# Fitting a nanobody to a BetI-type repressor domain

The surface this nanobody covers is mostly helical, mixing nonpolar side chains and small glycines with several acidic residues. It belongs to the target, a BetI-type transcriptional repressor C-terminal domain-containing protein from Pseudomonadota.

Target sequence: MLELLRRHMDAEAMQLTTLMGDNAQLPEQMLARLEAWASTLNHDADWCMLSIELQLHARRSPSFATEYQKVWDRHQSEIGGVIDLLFEKLGRSTPAEPHELAAAFMALSHGLALQKTADRQELTGRLIMVFLRGLIASST

Starting nanobody (VHH): QVQLQESGGGLVQAGGSLRLSCAVSGISVKTLIHYWYRQAPGKQRELVAIIFRNGFPLYADSAKGRFTISRDNTKNTVYLQMDNLKPEDTAVYYCNAARKLEDYWGQGTQVTVSS

The predicted pose of the binder on its target:
């Protein structure tokens, strides 16, 4: 299960990177593509729930906790890189360290997955984009 | 003036290895986000690998487990180590780097993998 989660997280980061790399010539077009991609996060809610379940298991098993932490830290580095790239493409500076922003967005997505009912799946992507657009508005 | 120059391409038999280099001048590589792209004849240019400013690498599915992107800040150079090469890896490989709204490209280096 942990290896499957790692592979899913890497694929997610690469999808985001590809989306922003070649085809995002105008900031609003890139943001619209990010929003479309974010709407598919509802199908990935099971991956967030798996991550939460493994995190709870890690609290009971120190050797597993070490391996889980490596997967989590790897993903935080990936998302930090993606955020850094996004702000480069926008010509803006991040208002906090990309690594810290990554932790915040990962916490947001996991928290929304934990709190949502079956009928609220589309809200996860929309809320992530609301926070992202607010972050961009506060950047210089 | 920022310039990117690829080298290390050539002809290699299937199963062989090549190391591509992207020498950067005019700016420190540690301030850039670097990419390797490739374009096969008659195909769209595709992303092969990226190395983020924090040094973390990502790979396309076609490259995973066979290719390694790396950065040497002392030599101001980015590398693509390509192992277990296949004929479908035949393409022109491009070094690309980004900083803010600036986008820098090398001229490309040909990689040909014979069966």
């Amino acid at each position: 299960m942990l290896e499957l989660l790692r592979r899913h997280m890497d694929a997610e980061a690469m999808q985001l990177t590809t989306l922003m790399g070649d085809n995002a010539q105008l900031p609003e077009q890139m943001l619209a593509r990010l929003e479309a991609w974010a709407s598919t996060l509802n199908h990935d809610a099971d991956w967030c729930m798996l991550s939460i379940e493994l995190q709870l298991h890690a609290r009971r098993s120190p050797s597993f906790a070490t391996e889980y932490q490596k997967v989590w830290d790897r993903h935080q580095s990936e998302i930090g890189g993606v955020i850094d790239l996004l702000f480069e493409k926008l010509g803006r500076s991040t208002p906090a360290e990309p690594h810290e922003l990554a932790a915040a967005f990962m916490a947001l997505s996991h928290g929304l997955a934990l709190q949502k009912t079956a009928d609220r799946q589309e809200l996860t992507g929309r809320l992530i984009m609301v926070f992202l657009r607010g972050l961009i508005a506060s950047s210089t | 003036q920022v310039q990117l120059q690829e080298s290390g391409g050539g002809l290699v038999q299937a199963g062989g290895s090549l190391r591509l280099s992207c020498a950067v001048s005019g700016i420190s590589v540690k301030t850039l986000i670097h990419y390797w792209y490739r374009q096969a004849p008659g195909k769209q240019r595709e992303l092969v690998a990226i190395i983020f400013r924090n040094g973390f690498p990502l790979y396309a599915d076609s490259a995973k487990g066979r290719f390694t992107i790396s950065r040497d800040n002392t030599k101001n150079t980015v590398y693509l180590q390509m192992d277990n090469l296949k004929p479908e890896d035949t393409a022109v490989y491009y070094c690309n780097a980004a900083r803010k709204l600036e986008d820098y490209w090398g001229q490309g280096t040909q990689v040909t993998v014979s069966s």

All structures and outcomes here are computed predictions, untested by experiment. Numbering runs sequentially along each chain and follows no antibody scheme. Each trial makes one substitution in the template, the best nanobody so far. Target residues are always labelled as such; the rest are the binder's.

## CDR2 and CDR3 along the helices

Problem 1. Is L to V at position 58, in CDR2, an upgrade over the template?

Solution. No, it is a large predicted downgrade, so the template stands. L58 rests against target A13, M14 and E78, whereas the valine variant has no reliable pose. Valine is also nonpolar, but may be too short to span this patch.

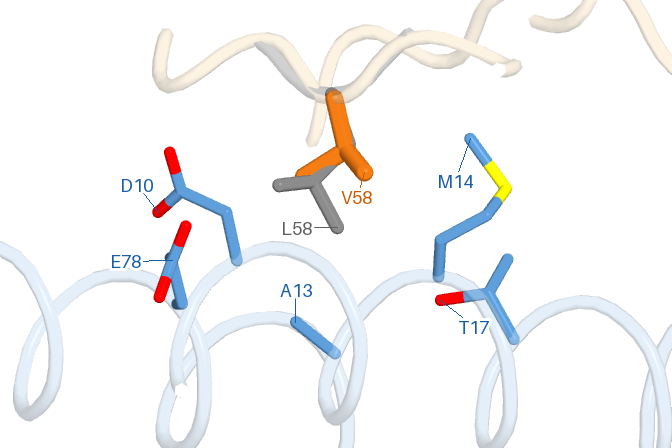
L to V at position 58, with the old side chain gray, the new one orange, and target A13, M14 and E78 blue. Throughout, dashed lines are the polar contacts of just the one model drawn; the text follows the consensus of the predictions, so the two can differ.

Problem 2. What is the net effect on binding of R to T at position 99, in CDR3?

Solution. A large net loss is predicted, and arginine stays. R99 only grazes target E88, yet with threonine the nanobody cannot be placed with confidence. So slight a contact does not explain the loss.

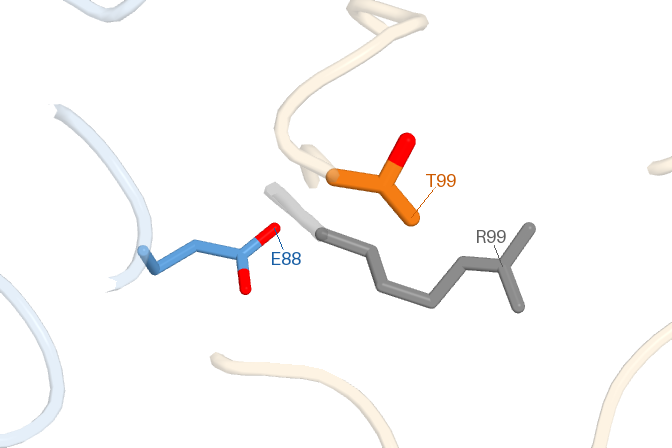
R to T at position 99, shown with target E88.

Problem 3. Would you keep or drop F to S at position 52, in CDR2?

Solution. Drop it; predicted binding suffers badly. F52 lies over target G81, V82 and L85, and serine leaves no dependable pose. Glycine, lacking a side chain, opens room on a helix for a ring, and small, polar serine probably leaves that room unfilled.

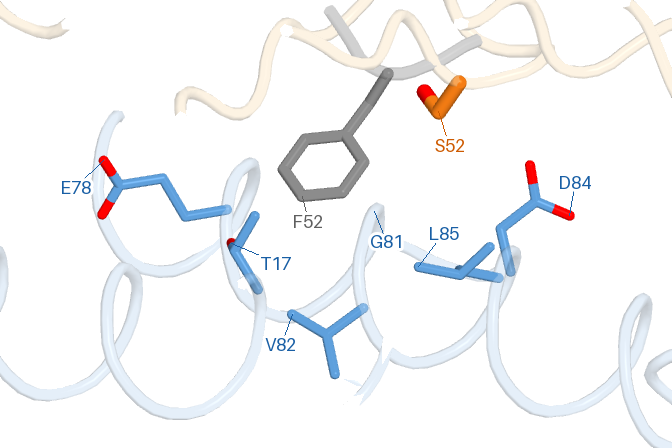
F to S at position 52, shown with target G81, V82 and L85.

Problem 4. With K to Y at position 100, in CDR3, is binding tightened or loosened?

Solution. Greatly loosened, by the look of the prediction, so lysine remains. K100 hydrogen-bonds through its backbone to target E88; the variant's placement is uncertain. Tyrosine has the same backbone atoms, so this contact alone cannot account for the result.

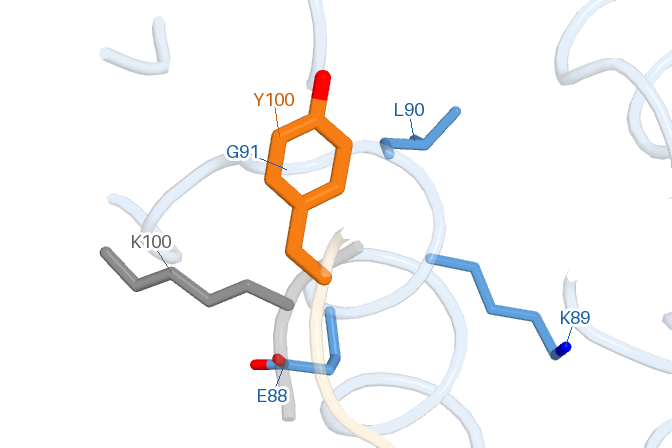
K to Y at position 100, shown with target E88, K89, L90 and G91.

Problem 5. If we introduce F to I at position 52, in CDR2, should the binder improve?

Solution. No, expect a steep decline, which leaves the template unchanged. The ring's fit against target G81, V82 and L85 gives way to an unreliable pose. Nonpolar character is apparently not enough, perhaps because branched isoleucine lacks a broad, flat face.

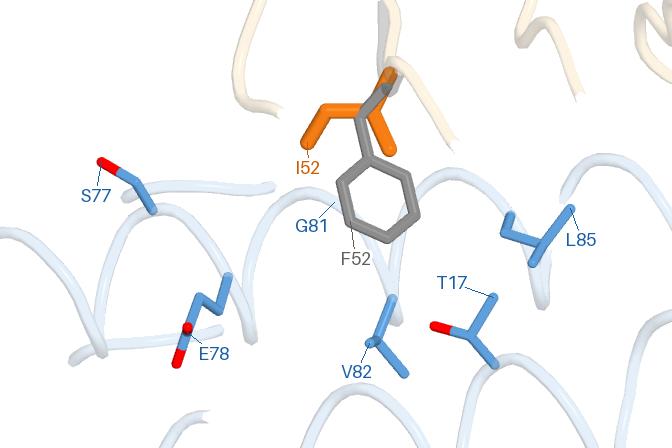
F to I at position 52, laid onto the earlier design's pose, with target G81, V82 and L85.

Problem 6. Is A to F at position 98, in CDR3, an upgrade for binding?

Solution. Yes, it is a predicted upgrade, and F98 joins the template. Alanine makes no lasting contact, while phenylalanine reaches target N23, E88 and K89. Elsewhere, L101 gains contact with target K89 and I33 loses target D84. The ring plausibly helps by covering unused surface, since even charged side chains offer carbon stems to lean on.

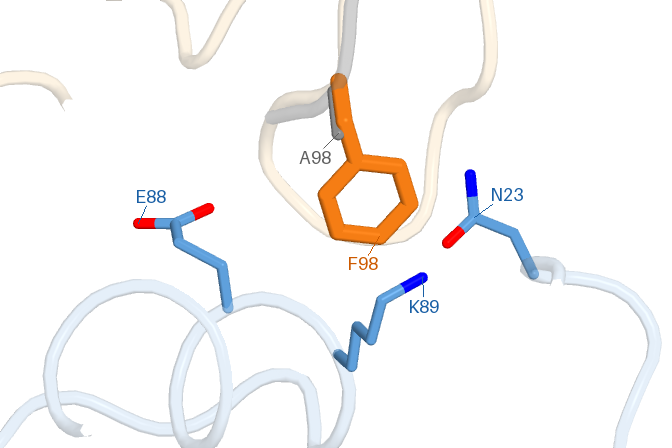
A to F at position 98, shown with target N23, E88 and K89.

## CDR1 and CDR2 around target G81 and L85

Problem 7. What net effect does I to T at position 33, in CDR1, have on binding?

Solution. Essentially none is predicted, and the template retains isoleucine. Both residues sit against target L85. Threonine branches near the backbone as isoleucine does, which may preserve the fit despite its hydroxyl.

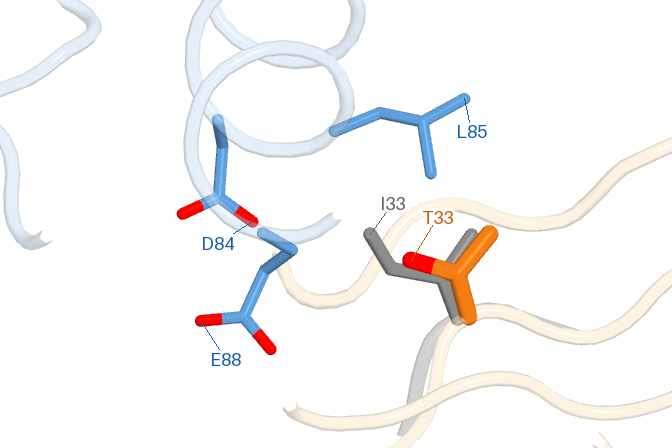
I to T at position 33, shown with target D84, L85 and E88.

Problem 8. Would you keep or drop F to N at position 52, in CDR2?

Solution. Drop it; modelled binding falls sharply. Phenylalanine covers target G81, V82 and L85, but asparagine yields no trustworthy pose. Its amide is flat, yet probably too small and polar for this patch.

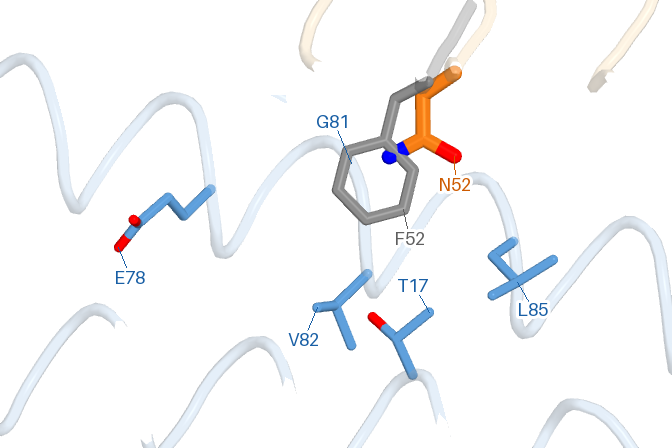
F to N at position 52, shown with target G81, V82 and L85.

Problem 9. Does N to R at position 54, in CDR2, tighten or loosen binding?

Solution. It loosens predicted binding, so asparagine stays. N54 hydrogen-bonds to the backbone of target S77, while arginine finds no stable partner. F52 also loses target V82, though I33 regains target D84. A long, flexible side chain seems ill suited to replace this close-range bond.

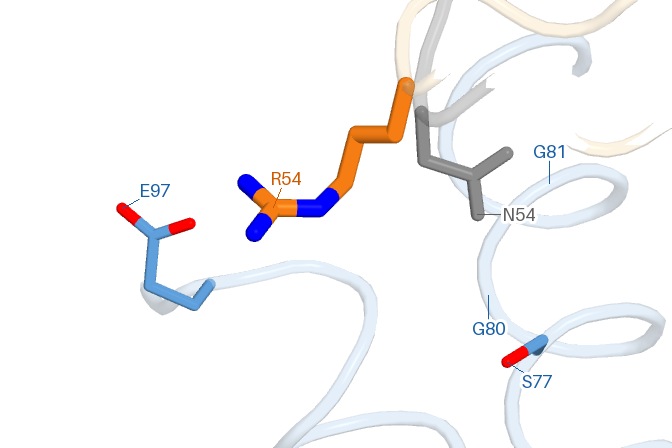
N to R at position 54, shown with target S77, G80 and G81.

## The edge and middle of CDR2

Problem 10. Should we expect improvement from Y to F at position 59?

Solution. No, expect no meaningful change, and tyrosine remains. Either ring merely brushes target M14, suggesting that the hydroxyl matters little. I33 picks up target D84 without evident benefit.

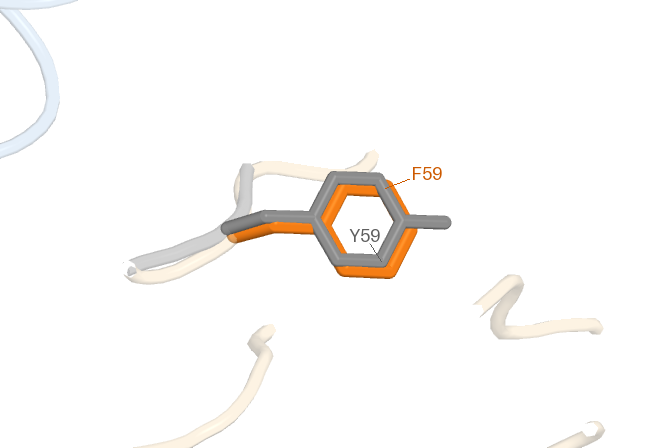
Y to F at position 59, with no target residue near enough to draw.

Problem 11. Is N to L at position 54 an upgrade over the template?

Solution. No, it is a predicted downgrade and is set aside. Leucine loses the hydrogen bond to target S77 and makes no consistent contact, while F52 again loses target V82. Leucine is near asparagine in size, so with the arginine result this suggests a need for both short reach and hydrogen bonding.

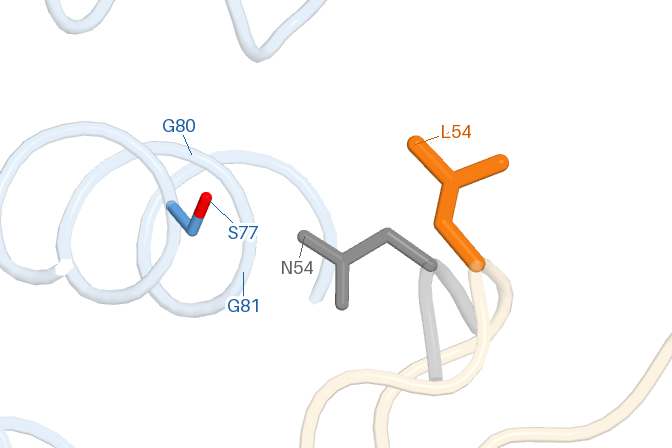
N to L at position 54, shown with target S77, G80 and G81.

Problem 12. What is the net effect on binding of F to M at position 52?

Solution. A large net loss is computed, so phenylalanine stays. Methionine touches target G81, V82 and L85 just as the ring does, and N96 adds a hydrogen bond to target N23. These contacts do not explain the loss; a flexible chain may simply be a poor stand-in for a rigid ring.

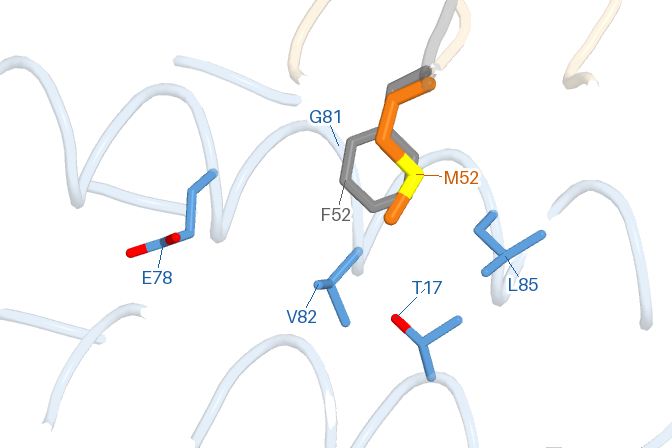
F to M at position 52, shown with target G81, V82 and L85.

## From target G91 back along the helix

Problem 13. Would you keep or drop L to K at position 101, in CDR3?

Solution. Keep it; predicted binding improves, and K101 enters the template alongside F98. Leucine meets target K89 and G91. Lysine retains both, adds target L90 and forms a backbone-to-backbone hydrogen bond with target E88. No salt bridge appears, so the gain may come from better seating of the loop.

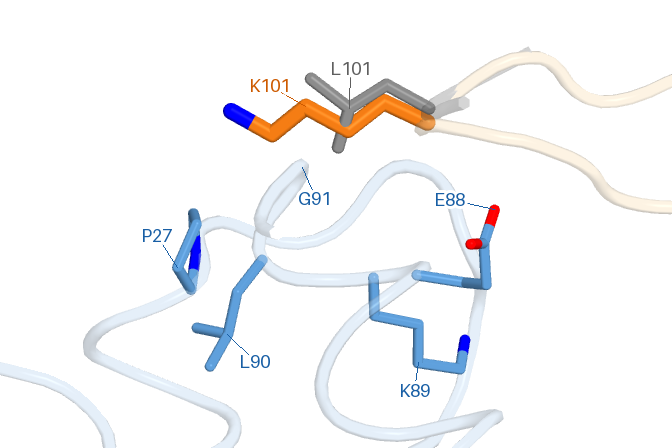
L to K at position 101, shown with target E88, K89, L90 and G91.

Problem 14. In this template, does F to S at position 52 tighten or loosen binding?

Solution. Predicted binding is again greatly loosened, and F52 remains. Without the ring against target G81, V82 and L85, no convincing pose emerges. The CDR3 gains apparently cannot compensate for this CDR2 loss.

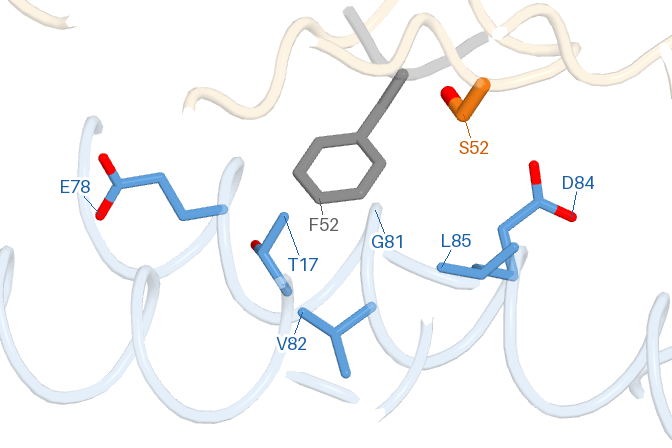
F to S at position 52, shown with target G81, V82 and L85.

Problem 15. If we introduce Y to F at position 35, in CDR1, should the binder improve?

Solution. No, expect about the same binding, so the template holds. Tyrosine skims target N23, L85 and K89. Phenylalanine settles against target L85, and I33 regains target D84. Trading light contacts for a firmer one seems to come out even.

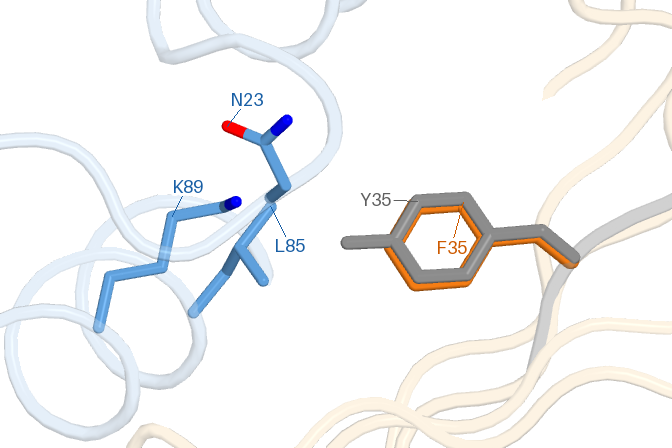
Y to F at position 35, shown with target N23, L85 and K89.

## CDR2 and the target's polar residues

Problem 16. Is F to T at position 56 an upgrade for binding?

Solution. Yes, an upgrade is predicted, and T56 joins the template. Phenylalanine lies against target R74, S77 and E78. Threonine keeps the latter two, and the backbone of neighbouring P57 now hydrogen-bonds to target R74. A small polar residue may suit this surface and leave the arginine room to approach.

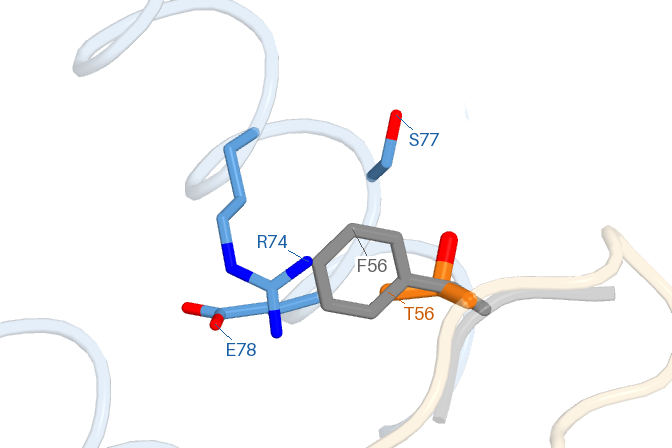
F to T at position 56, shown with target R74, S77 and E78.

Problem 17. What net effect does R to E at position 53 have on binding?

Solution. A large net loss is predicted, so arginine stays. R53 forms salt bridges with target D84 and E88 and rests against the latter, whereas the glutamate variant has no reliable pose. Reversing the charge probably turns attraction into repulsion.

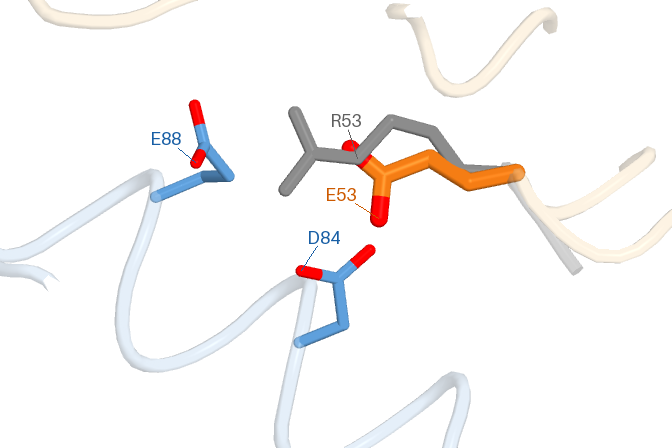
R to E at position 53, laid onto the earlier design's pose, with target D84 and E88.

## The whole interface

The best design combines A to F at position 98, L to K at position 101 and F to T at position 56. It is predicted to bind far better than the start, with a confidently modelled interface.

Final sequence: QVQLQESGGGLVQAGGSLRLSCAVSGISVKTLIHYWYRQAPGKQRELVAIIFRNGTPLYADSAKGRFTISRDNTKNTVYLQMDNLKPEDTAVYYCNAFRKKEDYWGQGTQVTVSS

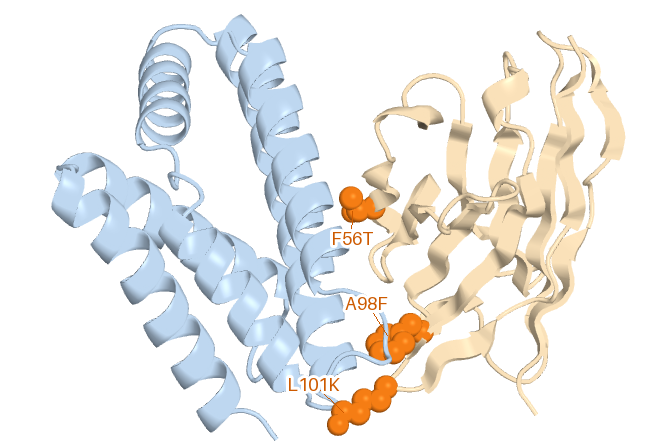
The final complex, with the target pale blue, the binder pale orange and side chains that differ from the start as orange spheres.

In CDR2, the predictions favor an aromatic ring at position 52 over target G81, V82 and L85, and a positive arginine at 53 facing target D84 and E88. They also favor asparagine's short amide at 54 for the backbone of target S77, small polar threonine at 56, and leucine's nonpolar reach at 58 toward target A13 and M14.

In CDR3, they favor a ring at 98 against target N23, E88 and K89, and lysine at 101 where the target helix ends. R99 and K100 are best retained, though the reasons are less clear. Positions 33, 35 and 59 tolerate the modest substitutions tried, without predicted gain.

The predictions argue against serine, asparagine, isoleucine or methionine at 52, a negative charge at 53, giving up the hydrogen bond at 54, and shortening the side chain at 58.